The target was an EsaB/YukD family protein from Gemmiger: MILVEVSVPALGHSYDFELEETARVELLIREMVETICQKERLQAFEEGQPFSLYSPEGRARLDPQGTLARNGVRAGQQLLLL

The starting design was a 68-residue minibinder: GLELISSLYAVDDKDKELKKEKDNSFLKENFGLARGEVIDFKDDILIVKFTAKVDGKTILYIESYKLQ

Backbone model:
């Protein structure tokens, strides 16, 4: 488990998440979107392109098929949910 | 965190000029329909292109943020 700050630019809000760094990024995205939508009382949508995570430190979109660890994400980093 | 600097938008008609928006309330209202891509990142300034499909039209946003 690592603590990261996930900023959601479209909502203008950031959230602290404890995430399993060995979990698949695509699963983490689904769980975070669901959690955020529940908290903000927004409708979760499953149609269209999936959301993605971006790492400012890594200057790259995370590979959704990989893990946070394989994408080089460390505790205390900021990620963008796009 | 991120601080919104500017938000420009255009509707689905090609070659339309981007128009200034004072905040990103439309993106918030359409969170589930909008997806973003970082198109530039320099000097702690992120440029994000959002695309949303609403009522059969594609809306494009170019958002600038200061990384904090």
């Amino acid at each position: 488990m690592i603590l990261v700050e996930v900023s959601v630019p479209a909502l203008g809000h950031s959230y602290d998440f404890e995430l399993e760094e060995t979990a698949r990024v695509e699963l983490l995205i689904r769980e975070m979107v669901e959690t955020i939508c529940q908290k903000e009382r927004l409708q979760a949508f499953e149609e269209g392109q999936p959301f993605s995570l971006y790492s400012p430190e890594g200057r790259a979109r995370l590979d959704p098929q990989g893990t946070l660890a394989r994408n080089g994400v460390r505790a205390g980093q900021q990620l963008l949910l796009l | 965190g991120l601080e919104l600097i500017s938000s420009l938008y255009a509707v689905d008609d090609k070659d339309k000029e981007l128009k200034k928006e004072k905040d990103n309330s439309f993106l918030k209202e359409n969170f589930g329909l909008a997806r973003g891509e970082v198109i530039d990142f320099k000097d702690d300034i992120l440029i994000v292109k959002f695309t949303a499909k609403v009522d059969g039209k594609t809306i494009l946003y170019i958002e600038s943020y200061k990384l904090q």

The site combined a largely nonpolar target loop, P9, A10 and L11, with a hydrophobic patch around C37, F45 and F51 and a surface bearing Y54, P56, L80 and L82. The binder laid its helix against the loop and the patch, while its strands reached across the rest. All structures and outcomes here are model predictions, and experiments might show something different.

## Step 1: G36→F

With G36→F, in the binder's third strand, the modelled interface deteriorated sharply. Glycine had only grazed target S52 and L82. Phenylalanine packed against L82, but target A10 lost both its backbone hydrogen bond with binder K28 and its contact with binder F50. The ring probably needed more room than the site offered, and the starting design remained the running best.

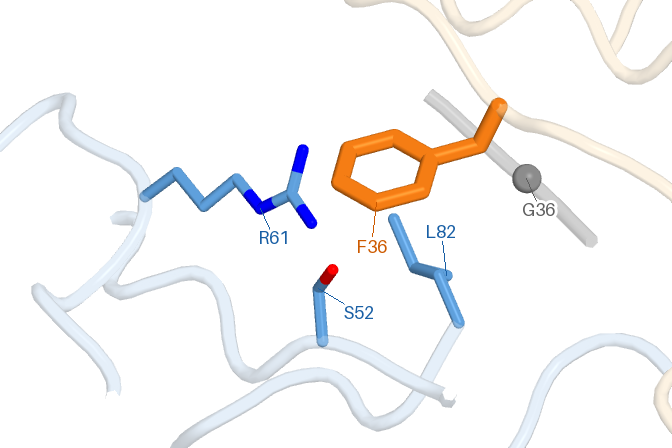
G36→F beside target S52, R61 and L82, with the old side chain gray, the new one orange and target residues blue. Dashes in these pictures mark polar contacts in a single prediction; the text counts only contacts that most of the models share.

## Step 2: K42→E and F50→W

Together, K42→E in the third strand and F50→W in the fourth scored above the starting design, and both were kept. Binder position 42 had no steady target contact with either charge. At 50, phenylalanine had reached only target A10, whereas tryptophan spanned P9, A10 and L82. Contacts with target F45 also grew, although binder R35 let go of Q49 and F51. The broad indole bridging loop and strand is a plausible cause, but neither change was tested alone.

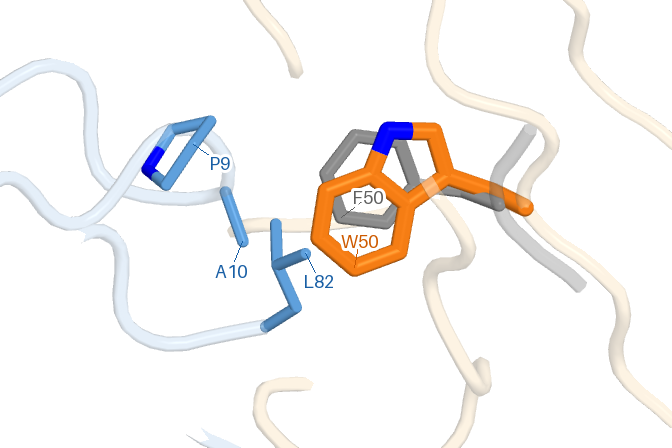
F50→W with target P9, A10 and L82.

## Step 3: I59→Y

The predicted effect of I59→Y, in the fifth strand, was positive, and it joined the running best. Neither side chain made lasting contact with the target. Elsewhere, binder R35 recovered its hydrogen bond to the target Q49 backbone and its packing against F51, while binder F31 exchanged target A10 and A44 for L42. Any benefit was presumably indirect.

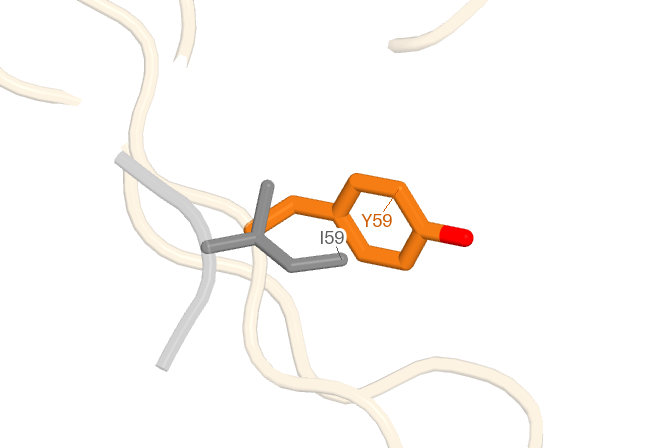
I59→Y, with no target residue near enough to draw.

## Step 4: D15→G

The loop change D15→G scored below the running best and was dropped. Neither residue engaged the target, and binder F31 even regained target A10, so the contacts do not explain the result. Glycine may have made the loop too flexible.

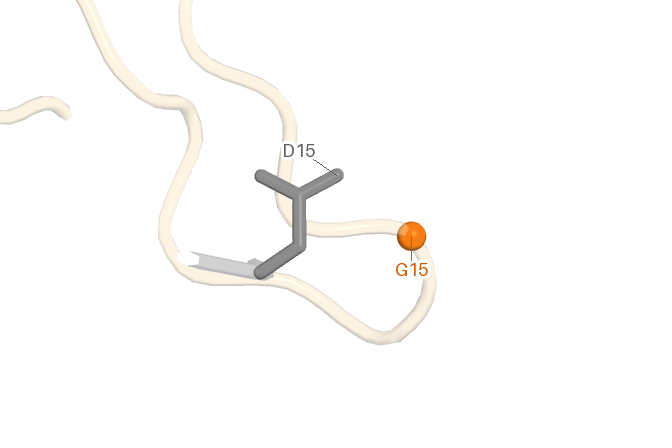
D15→G, with the old binder laid onto the new pose and no target residue in range.

## Step 5: G32→L and E63→N

The modelled interface improved with G32→L in the helix and E63→N in the fifth strand, and both were carried forward. Glycine had made a backbone hydrogen bond with target F45; leucine instead packed against C37 and F45. Next door, binder F31 moved from target C37 and L42 to I36, and binder N24 gained a hydrogen bond to the target A10 backbone. Position 63 had no steady contact before or after. Filling the hydrophobic patch seems the likelier explanation, though this step did not separate the two changes.

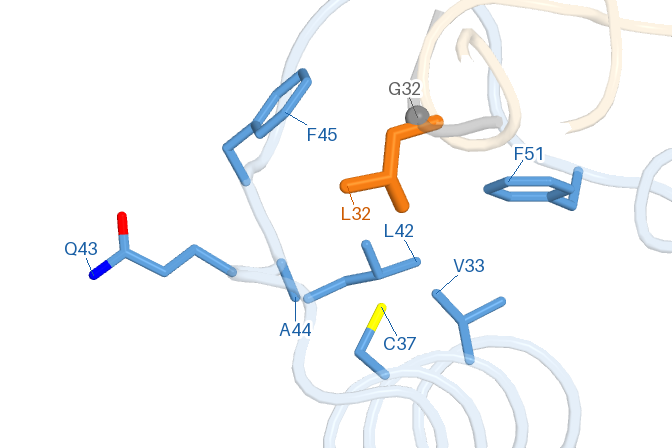
G32→L among target V33, C37, L42, F45 and F51.

## Step 6: A34→Y

A34→Y, in the loop after the helix, had a strongly negative predicted effect. Alanine had just brushed target F51, whereas tyrosine lay against F45 in a shifted pose. The hydrogen bonds from binder N24 to target P9 and from binder K28 to target A10 disappeared, and binder F31 left target V8. The larger ring apparently fitted only at the expense of the grip on the target loop.

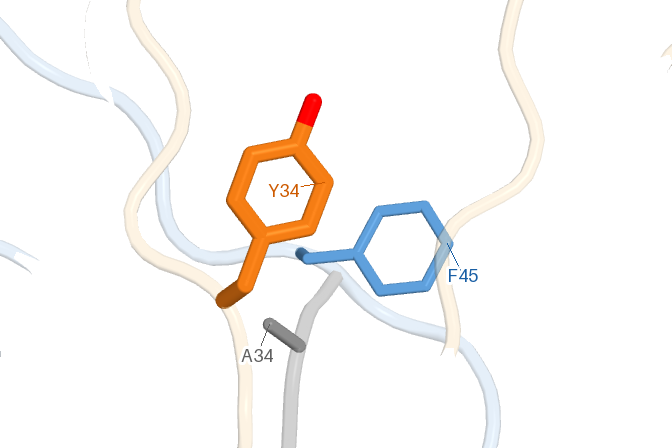
A34→Y beside target F45.

## Step 7: L32→I

L32→I scored far below the running best. Isoleucine kept target F45 but no longer reached C37, and binder N24 and K28 lost their hydrogen bonds to the target backbone at P9 and A10. The two side chains are isomers, which points to shape: isoleucine branches right next to the backbone, and that may have suited both the helix and the patch less well.

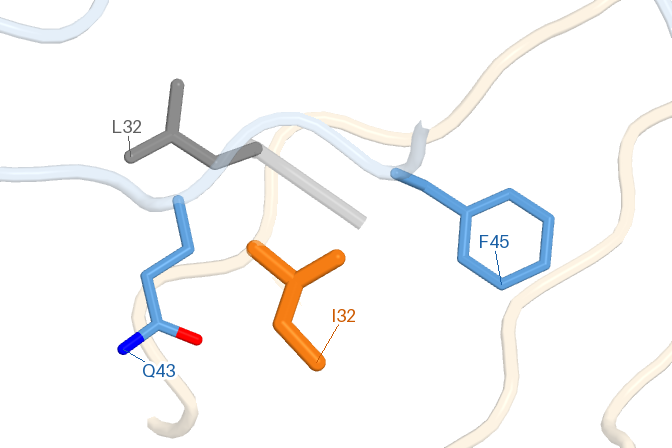
L32→I near target Q43 and F45, with the old binder overlaid on the new pose.

## Step 8: F31→T and L32→I

When F31→T was combined with L32→I, the modelled interface deteriorated severely. Phenylalanine had nestled among target V8, L11, I36 and F51; threonine met only L42. Isoleucine again missed target C37, and binder L27 and K28 lost their hold on target A10. Threonine is probably too small and polar for that pocket, but L32→I was already very costly alone, so its share is unclear.

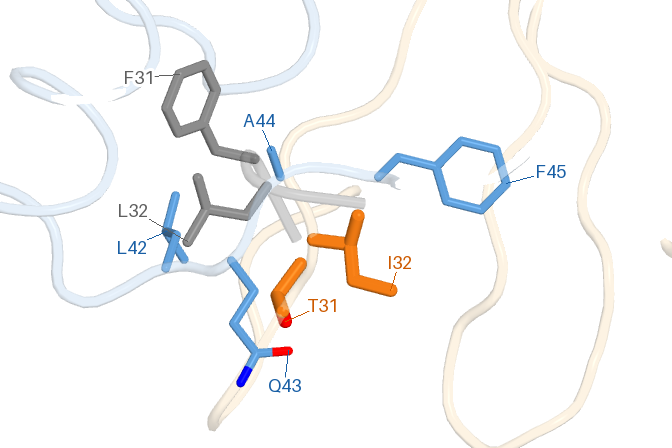
F31→T and L32→I near target L42, Q43, A44 and F45, with the old binder overlaid on the new pose.

## Step 9: L32→V and W50→Y

The pair L32→V and W50→Y scored far below the running best. Valine lost target C37 and only skimmed L42, Q43 and F45. Tyrosine packed against target A10 and hydrogen-bonded to its backbone, but gave up tryptophan's contacts with P9 and L82. The pose shifted, and binder G1 lost its bonds to target E5 and Q78. The new hydrogen bond seemingly could not offset thinner packing in both places.

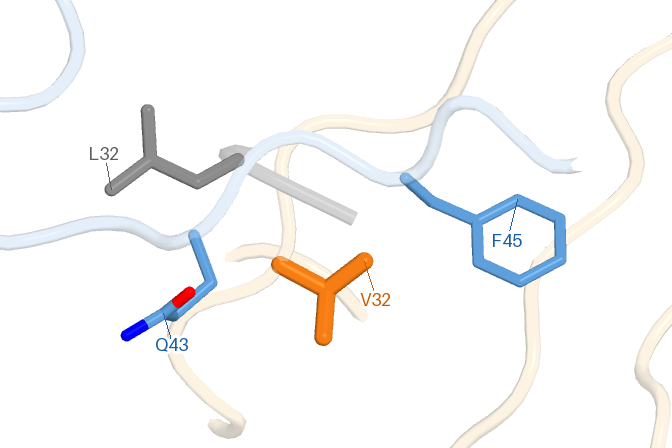
L32→V near target Q43 and F45, with the old binder superimposed on the new pose.

## Step 10: L33→K

L33→K, at the end of the helix, scored about level with the running best, which kept its leucine. That leucine had rested against target F45, while lysine made only glancing contact with F45 and E47. No other contacts changed, suggesting that this packing was peripheral.

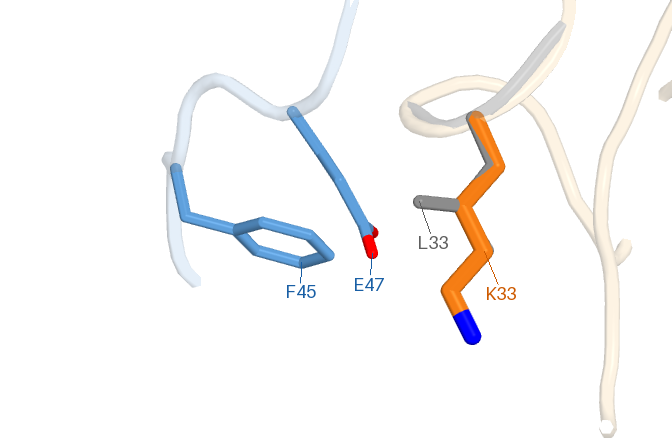
L33→K beside target F45 and E47.

## Step 11: L32→V

On its own, L32→V had a negative predicted effect. Valine retained target F45 but fell short of C37, and binder F31 slipped from target I36 to L42. As with isoleucine, early branching seemed a poor substitute for leucine's reach. The setback was smaller than in step 9, suggesting that W50→Y had added to the damage there.

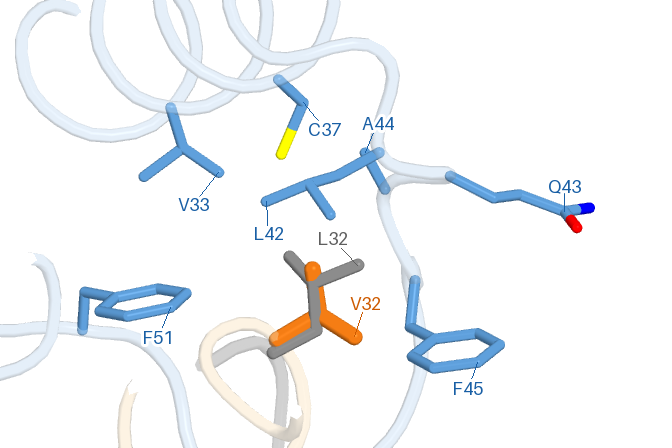
L32→V among target V33, C37, L42, F45 and F51.

## Step 12: L27→R

The modelled interface deteriorated greatly with L27→R in the helix. Leucine had covered target A10, whereas arginine found no steady partner. Binder F26 took up contact with A10, but binder N24 and K28 lost their hydrogen bonds to the target loop, and K28 now met target E40. A long, charged side chain probably could not provide the nonpolar cover that kept the helix seated.

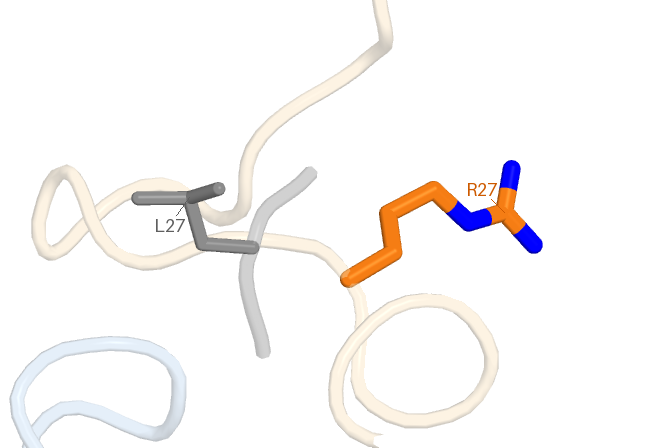
L27→R, with the old binder laid onto the new pose and no target residue close enough to show.

## Step 13: L32→S and W50→F

Combining L32→S with W50→F gave a design that scored below the running best. Serine touched target F45 and hydrogen-bonded to the Q43 backbone, but lost C37. Phenylalanine held target P9 and A10 without reaching L82. Binder N24 and K28 each also lost a hydrogen bond to the target loop. Both changes removed nonpolar surface, and either could have been responsible. That this pair cost less than L32→I alone suggests hydrophobicity was not all that mattered at 32.

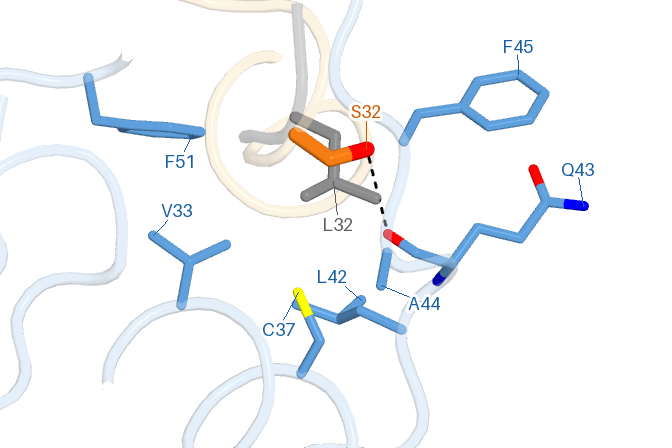
L32→S among target C37, L42, Q43, F45 and F51.

## Step 14: F31→Y

For F31→Y, the predicted effect was negative. Tyrosine kept target L11 and picked up L42, but lost phenylalanine's contacts with V8, I36 and F51. The only chemical difference is a hydroxyl, which is costly to bury without a partner and may have turned the ring away from the nonpolar pocket.

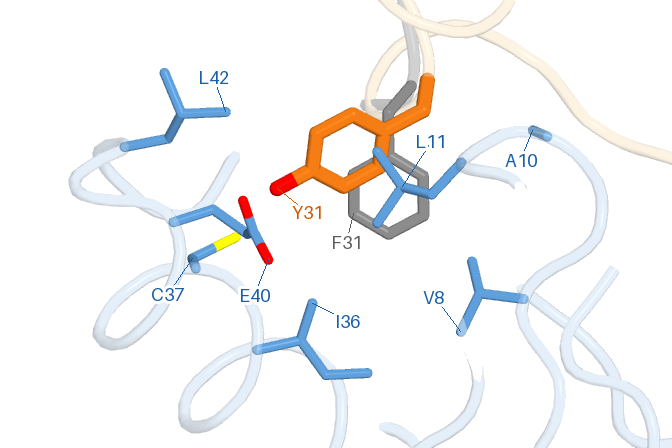
F31→Y among target V8, L11, I36, E40 and L42.

## Step 15: R35→F

R35→F, in the third strand, scored below the running best. Arginine had lain along target Q49 and F51 while donating a hydrogen bond to the Q49 backbone. Phenylalanine kept only the packing against Q49, and binder L33 came off target F45. This spot appeared to suit a long, flexible side chain with a polar tip.

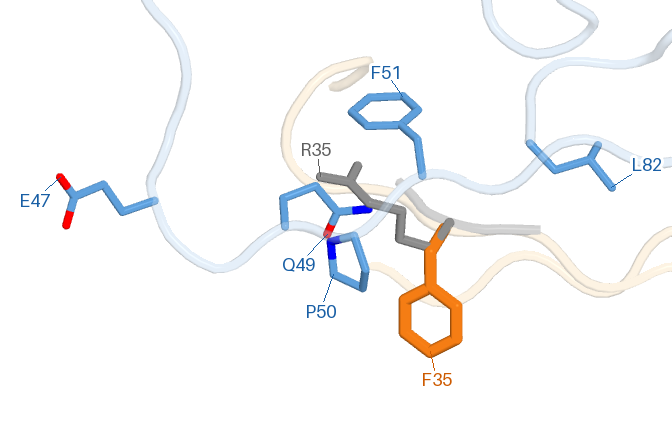
R35→F near target E47, Q49, P50 and F51.

## Step 16: V38→I and L67→A

With V38→I in the third strand and L67→A in the fifth, the modelled interface deteriorated. Isoleucine kept valine's contact with target Y54 and added L82, but alanine could not reach P56 as leucine had. The binder's N-terminus also loosened, G1 losing target E5 and Q78 and L2 losing target L80. Shortening L67 is a natural suspect, although crowding by isoleucine cannot be excluded.

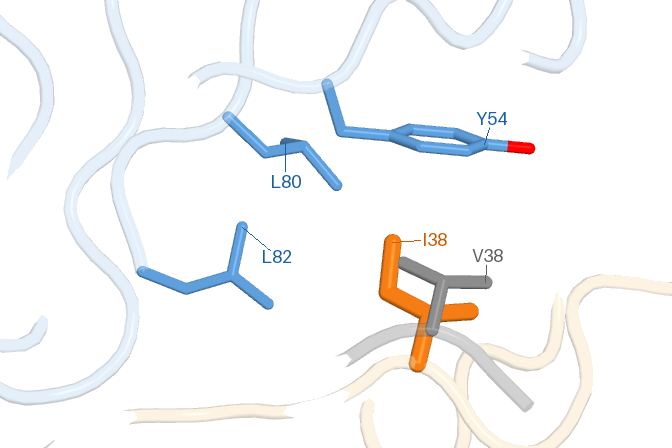
V38→I with target Y54, L80 and L82.

## Step 17: K28→W and V48→F

K28→W in the helix and V48→F in the fourth strand together had a negative predicted effect. Lysine had packed against target L11, its backbone bonded to A10; tryptophan bonded to the L11 backbone instead and spread over L11, H13 and E40. Phenylalanine reached target P9, A10 and L82, where valine had scarcely met L82. Yet the pose shifted, separating binder L2, N24 and F31 from target L80, P9 and V8, respectively. The added bulk seemed to displace more useful contacts than it made.

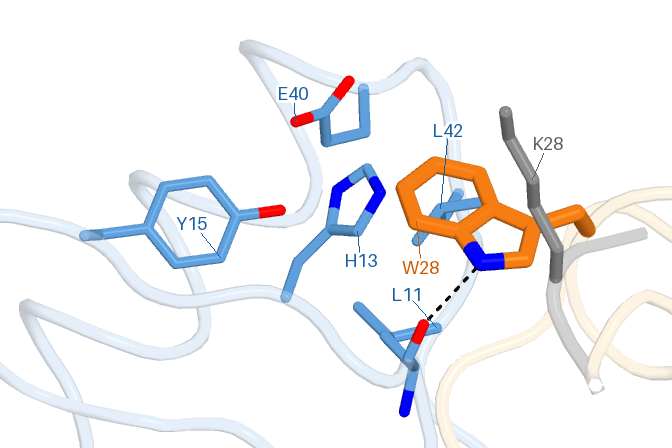
K28→W near target L11, H13 and E40, with the old binder overlaid on the new pose.

## Step 18: K28→V

K28→V scored below the running best. Valine still touched target L11, but the backbone hydrogen bond with A10 was gone, as was the bond from binder N24 to target P9. Since the A10 bond belongs to the main chain, the side chain probably influenced it through the way the helix sat.

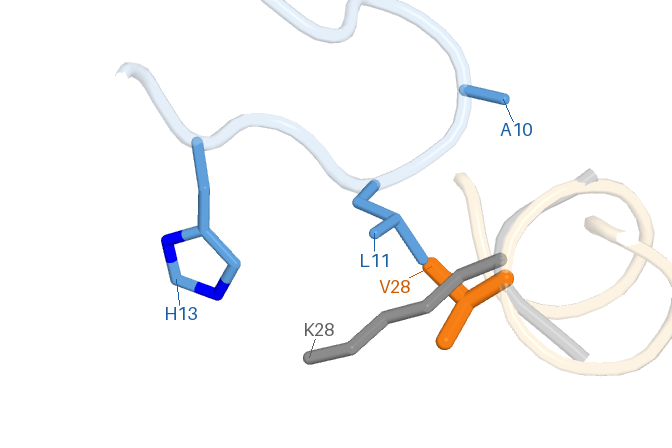
K28→V beside target A10, L11 and H13.

## The final design

The best design came from step 5 and carried K42→E, F50→W, I59→Y, G32→L and E63→N: GLELISSLYAVDDKDKELKKEKDNSFLKENFLLARGEVIDFEDDILIVKWTAKVDGKTYLYINSYKLQ

It scored far above the starting design, and its interface was predicted with confidence.

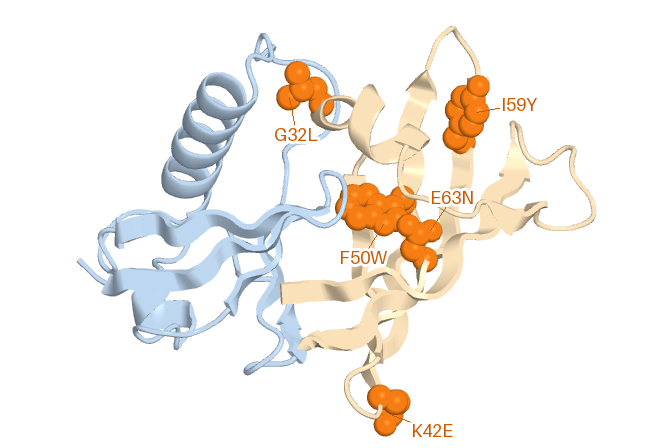
The final complex, with the target pale blue, the binder pale orange and side chains that differ from the start as orange spheres.

## What the target wants

The predictions favored a helix that filled the target's hydrophobic patch with closely fitting side chains: phenylalanine at binder 31 against target V8, L11, I36 and F51, and leucine at 32 reaching both C37 and F45. At the target loop, they favored leucine at binder 27 over A10, lysine at 28 along L11, and tryptophan at 50 bridging P9 and A10 to L82. The hydrogen bonds from binder N24 and K28 to that loop's backbone looked central, as every large setback broke at least one.

Around this core, arginine at binder 35 supplied both packing and a hydrogen bond to target Q49. Binder V38, F41 and L67 gave nonpolar cover to target Y54 and P56, and both chain ends bonded to target Q78, though these roles were not tested singly. Position 33 tolerated lysine.

The predictions argued against large rings at binder 34 and 36, arginine at 27, a hydroxyl on the ring at 31, and β-branched residues at 28 and 32. Extra contact did not pay when it unseated the binder from the target loop.